Scientist: How does a binder grip a surface where acidic side chains and exposed loop backbone lie beside a small hydrophobic patch? That is the problem this site on Thiamine S protein from Bacteroidota poses for a nanobody.

The target sequence is: MATVIIPTPLRKFTDQQASVKLDAETVQAAIDRLIELYPVLAQHLLDKEGQVRAFVRIFLEDEDILALDGPNTALKSDSTLSIIPAIAGGIDL

The starting nanobody is: EVQLVESGGGLVQPGGSLRLSCAASGFTFSSYYMSWVRQAPGKGLEWIGRISDSGVAIYNPSLQSLVTISRDNSKNTLYLQMNSLRAEDTATYYCARNSKKAFGYSYWGQGTTVTVSS

Colleague: All structures and outcomes here are model predictions, so experiments might show something different. Numbering runs sequentially along each chain, without an antibody scheme. Each mutant is built on and compared with the reference, meaning the best design so far.

Scientist: What does R50G in CDR2 do?

Colleague: It is predicted to weaken binding. The binder's Arg50 forms a salt bridge with target Asp32 and a hydrogen bond to the backbone of target Gly50. Glycine has no side chain to supply either, and the mutant cannot be placed reliably.

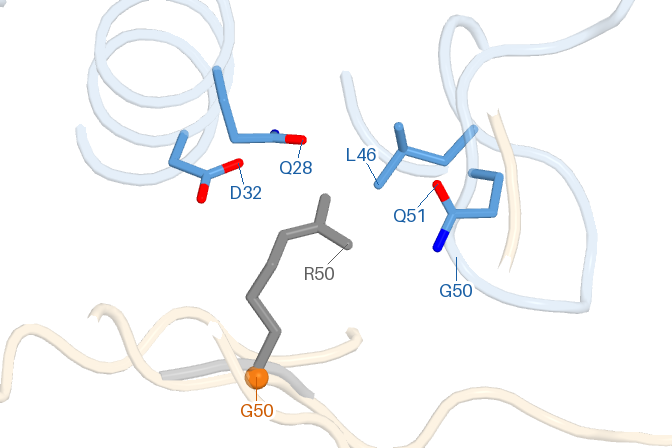
R50G is overlaid on the reference pose near target Asp32 and Gly50, with the old side chain gray, the new residue orange and target residues blue. Throughout, dashed lines are the polar contacts of just the one model drawn; only those that persist from model to model count as bonds in the text.

Scientist: And F103L with Y105N, both in CDR3?

Colleague: The pair scores below the reference. Binder Phe103 rests against the hydrophobic patch of target Ile31, Val52, Ile65 and Pro71. Binder Tyr105 lies along target Glu49 and Gln51, hydrogen bonding to both. Smaller side chains probably cover less surface, but the new pose is uncertain and neither swap can be blamed alone.

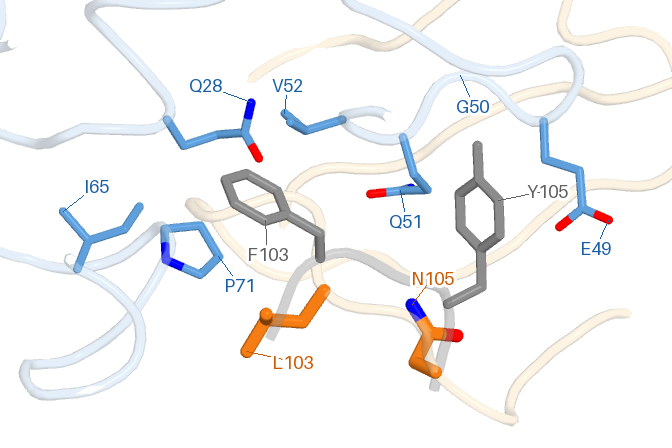
F103L and Y105N are overlaid near target Glu49, Gln51, Val52, Ile65 and Pro71.

Scientist: What about Y33D in CDR1 with I58L in CDR2?

Colleague: Together they are expected to hurt. Binder Tyr33 touches target Gln28, while binder Ile58 sits against Asp32, Ile35 and Glu36 on a target helix. Aspartate may be unwelcome near this acidic surface, and leucine branches differently, though there is no dependable structure to check either idea.

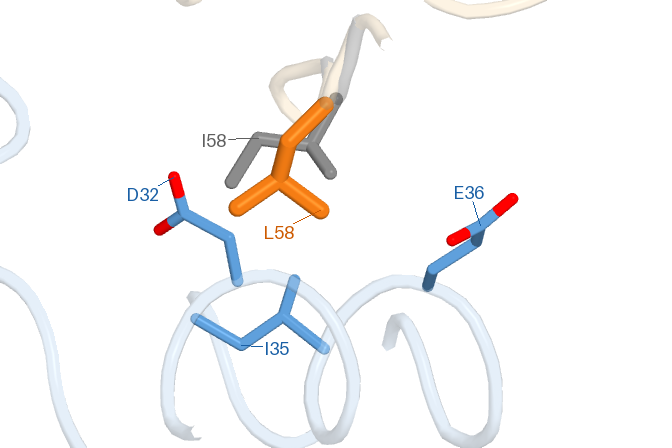
I58L is overlaid beside target Asp32, Ile35 and Glu36.

Scientist: How does R50I fare?

Colleague: It is a poorer predicted binder, with no settled pose. Isoleucine offers bulk but no charge or side-chain donor, which suggests that bulk cannot replace arginine's polar contacts.

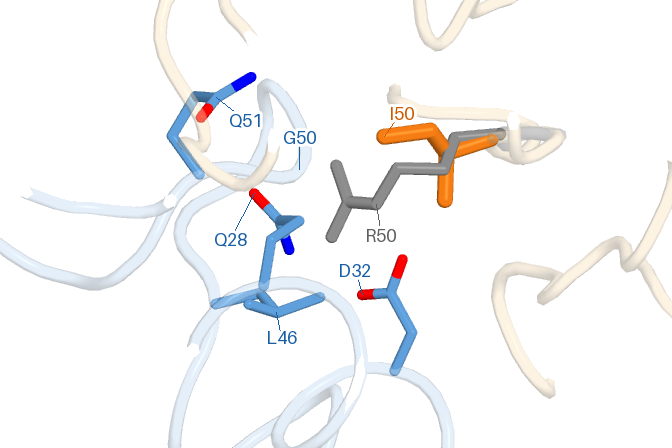
R50I is overlaid near target Asp32, Leu46 and Gly50.

Scientist: Suppose I58N is combined with A102F in CDR3?

Colleague: The modelled interface deteriorates. Asparagine puts a polar amide where binder Ile58 meets the helix, and phenylalanine adds a large ring where binder Ala102 only grazes target Pro71. Either could be responsible, and their new contacts are unclear.

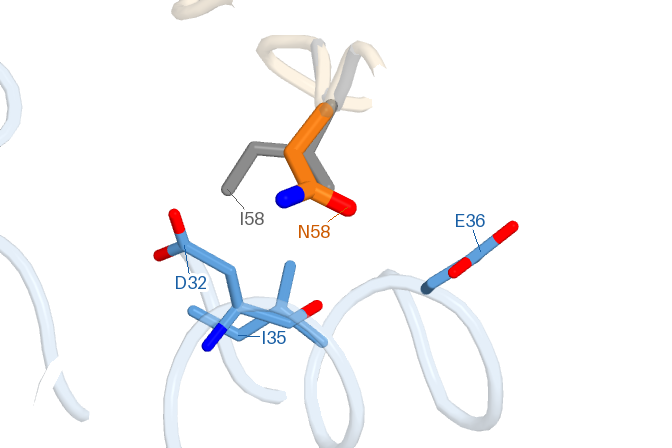
I58N is overlaid against target Asp32, Ile35 and Glu36.

Scientist: What happens with R50S?

Colleague: It scores below the reference, which is still the starting design, and its placement is doubtful. Serine can donate a hydrogen bond, but it is short and neutral. All three replacements point to a need for arginine's reach and charge opposite target Asp32.

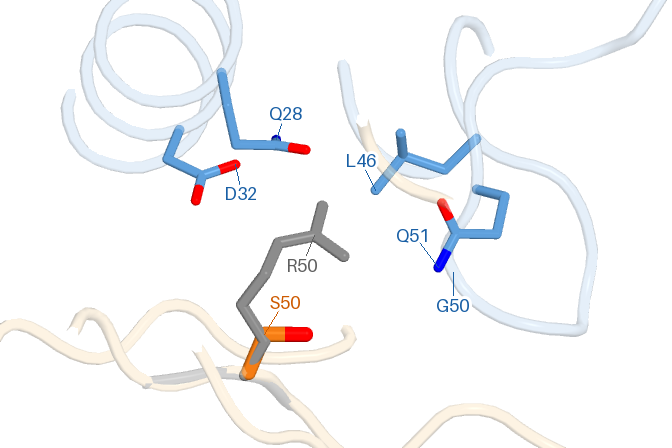
R50S is overlaid near target Asp32 and Gly50.

Scientist: And G104Y in CDR3?

Colleague: That swap is predicted to weaken binding. Binder Gly104 hydrogen bonds through its backbone to target Gln51. Tyrosine has the same backbone groups, so it may instead disturb the loop's shape, but no reliable pose shows this.

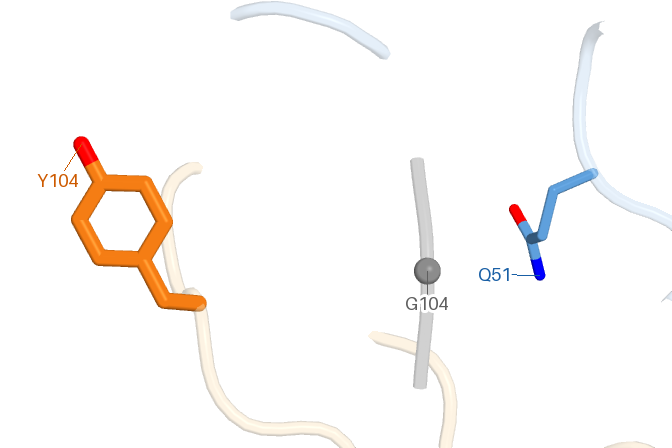
G104Y is overlaid beside target Gln51.

Scientist: What comes of V56R in CDR2 together with F103W?

Colleague: This mutant is a better predicted binder and becomes the reference. Binder Val56 hardly reaches target Glu36, whereas arginine forms a salt bridge with it and lies against target Arg33, despite their like charges. Binder Trp103 keeps target Val52, Ile65 and Pro71, and trades target Ile31 for the target's own Ile58. Both the charge pairing and the broader ring plausibly contribute, but their effects cannot be separated.

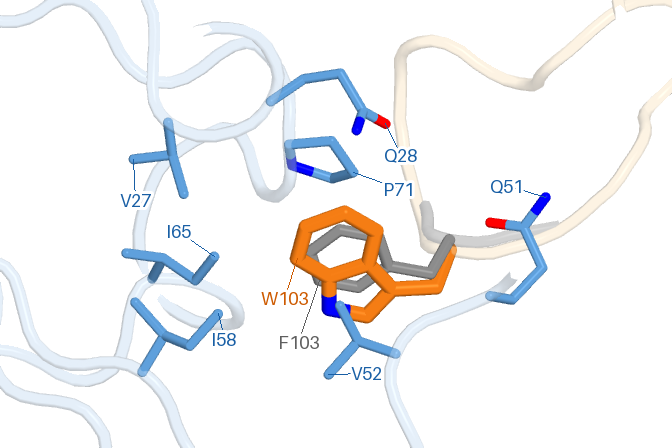
F103W is shown among target Val52, Ile58, Ile65 and Pro71.

Scientist: On that background, what does G104R do?

Colleague: It scores far below the reference. The backbone bond to target Gln51 can no longer be assigned, because the whole pose is uncertain. This version of the loop may depend on glycine's flexibility.

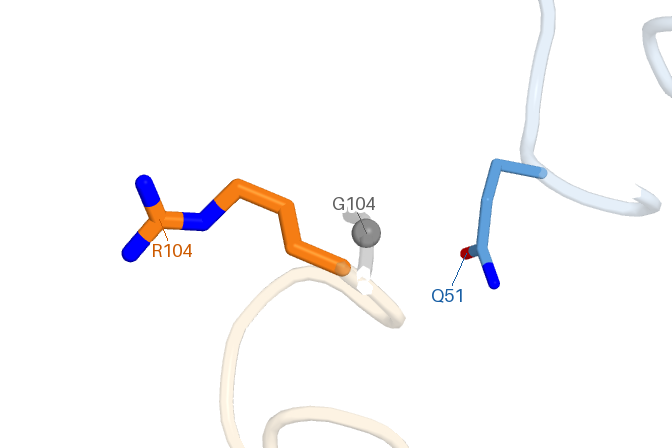
G104R is overlaid next to target Gln51.

Scientist: How about Y105R?

Colleague: It is expected to hurt badly. Binder Tyr105 hydrogen bonds to the backbone of target Glu49 and to target Gln51. Arginine might seem a natural partner for that glutamate, yet no trustworthy arrangement emerges. A flat ring tipped with a hydroxyl seems to matter more than opposite charge.

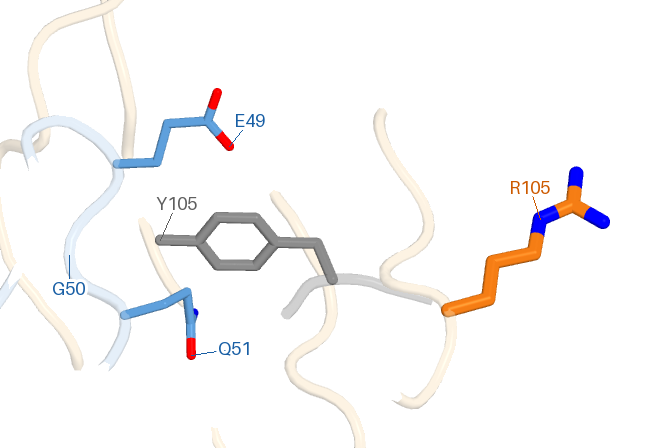
Y105R is overlaid by target Glu49, Gly50 and Gln51.

Scientist: And G104S?

Colleague: The modelled interface deteriorates sharply, leaving the bond to target Gln51 in doubt. Since even serine is costly, the difficulty in this reference may be backbone conformation more than size.

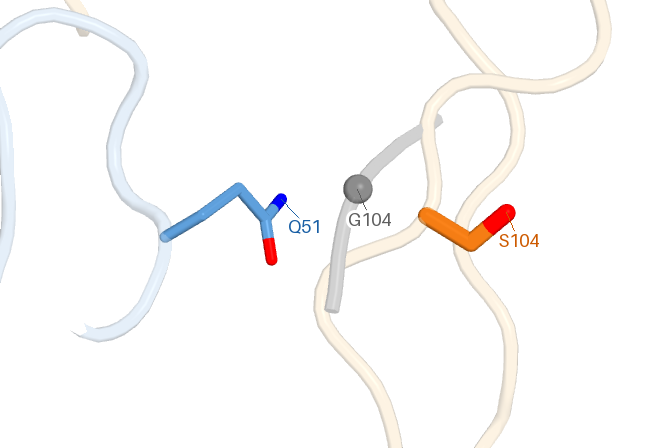
G104S is overlaid near target Gln51.

Scientist: What does the binder's I58Q do?

Colleague: It gives a much poorer predicted binder with no clear pose. Isoleucine's compact hydrocarbon fits against target Ile35 and the neighbouring acids, and flexible, polar glutamine presumably cannot match that fit. Unlike the earlier pairs, this mutant isolates the position.

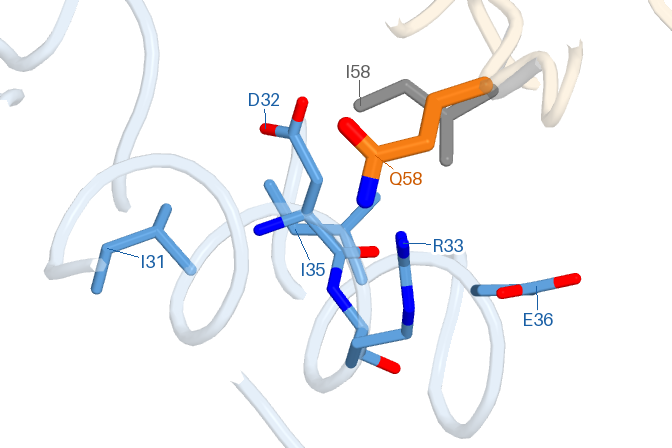
I58Q is overlaid against target Asp32, Ile35 and Glu36.

Scientist: What is the effect of A102E?

Colleague: It is predicted to strengthen binding and is carried forward. Like alanine, glutamate only brushes target Pro71, so its own contacts do not explain the gain. However, binder Lys100 gains a backbone-to-backbone hydrogen bond with target Asn72, suggesting that CDR3 settles differently.

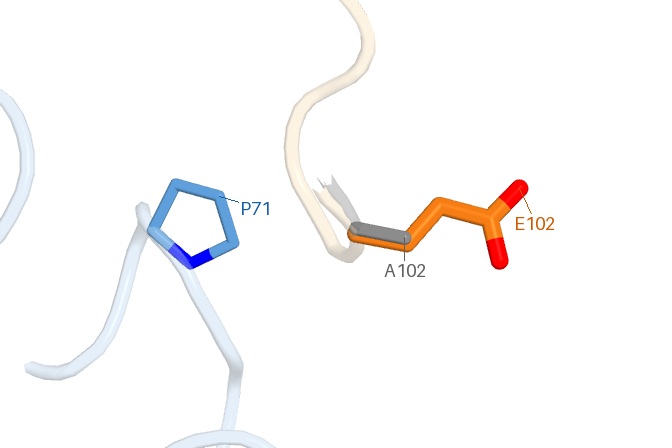
A102E is shown beside target Pro71.

Scientist: And K100W, also in CDR3?

Colleague: It scores far below the new reference. Lysine's bond to target Asn72 uses only backbone, but a bulky indole may crowd the loop out of position. The swap also removes a positive charge, and the pose is too uncertain to distinguish these causes.

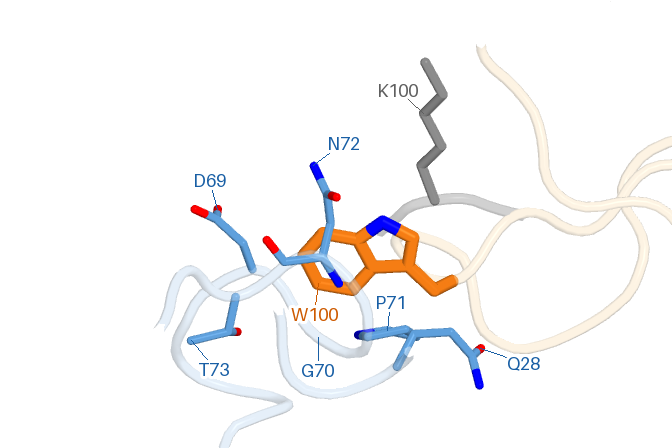
K100W is overlaid near target Asp69, Pro71 and Asn72.

Scientist: How does Y105M compare?

Colleague: It is predicted to weaken binding greatly, and its contacts are unreliable. Methionine is hydrophobic but lacks the ring and hydroxyl that tyrosine presents to target Glu49 and Gln51, so hydrophobicity alone appears insufficient.

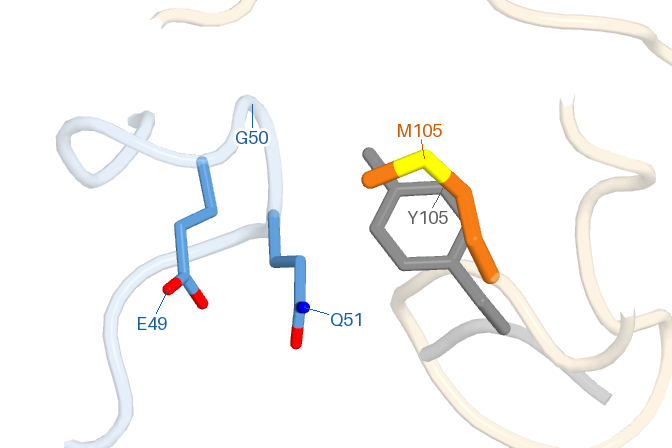
Y105M is shown with target Glu49, Gly50 and Gln51.

Scientist: What about Y105G?

Colleague: This is a far poorer predicted binder, again without a credible pose. Glycine removes the whole side chain that lies along the target loop, consistent with a specific need for tyrosine.

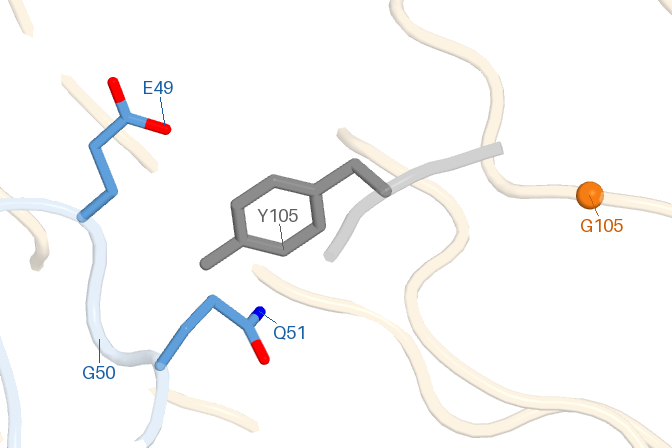
Y105G is overlaid by target Glu49, Gly50 and Gln51.

Scientist: What does G104R do in the current reference?

Colleague: It scores above the reference and is kept. Arginine retains the backbone bond to target Gln51. Binder Trp103 gains contact with target Gln28, while binder Tyr105 loses its hydrogen bond to Gln51. The only sequence difference from the earlier, strongly unfavorable G104R mutant is binder Glu102. Perhaps that glutamate balances the added charge or reshapes the loop, though the contacts do not establish why.

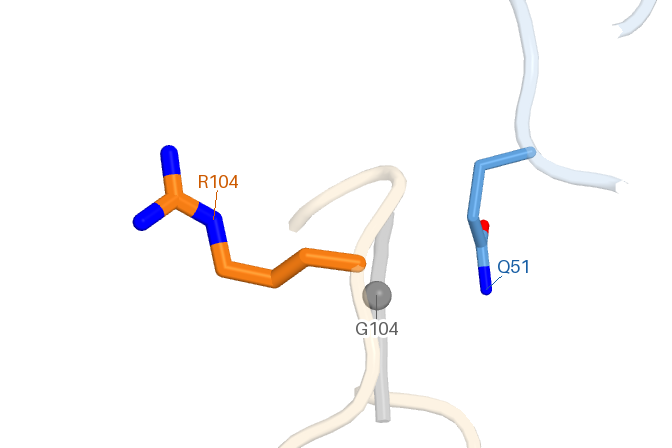
G104R is shown beside target Gln51.

Scientist: Which design ranks highest overall?

Colleague: The one carrying V56R, A102E, F103W and G104R, a far better predicted binder than the start, with a confidently modelled interface.

Its sequence is: EVQLVESGGGLVQPGGSLRLSCAASGFTFSSYYMSWVRQAPGKGLEWIGRISDSGRAIYNPSLQSLVTISRDNSKNTLYLQMNSLRAEDTATYYCARNSKKEWRYSYWGQGTTVTVSS

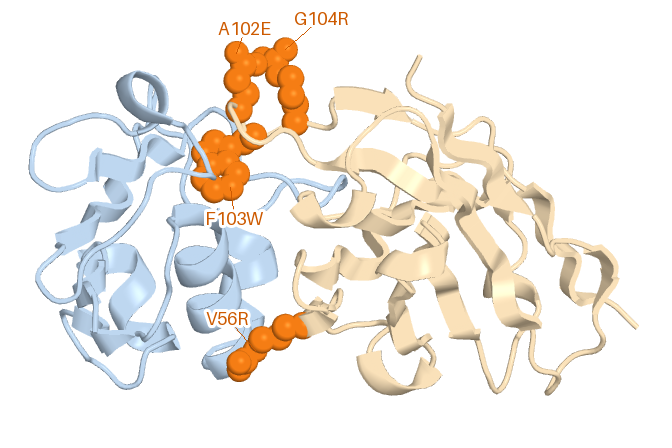
The final complex shows the target in pale blue and the binder in pale orange, with side chains that differ from the start as orange spheres.

Scientist: So what does this target want from a binder?

Colleague: Along the acidic helix, the predictions favor binder Arg50 opposite target Asp32 and a branched hydrophobic Ile58 beside target Ile35. They favor binder Arg56 and Trp103 as a pair, one reaching target Glu36 and the other covering the hydrophobic patch. The target loop around Glu49 is held by binder Tyr105, with the unvaried framework residues Leu45 and Trp47. Binder Lys100 bonds to the backbone of target Asn72, and binder Lys101 forms a salt bridge with target Asp69.

The predictions argue against short neutral residues at binder position 50, a polar amide at 58, tryptophan at 100 and replacing the tyrosine at 105. At 104 they favor glycine when position 102 is alanine, but arginine when it is glutamate, so those two positions are best chosen together.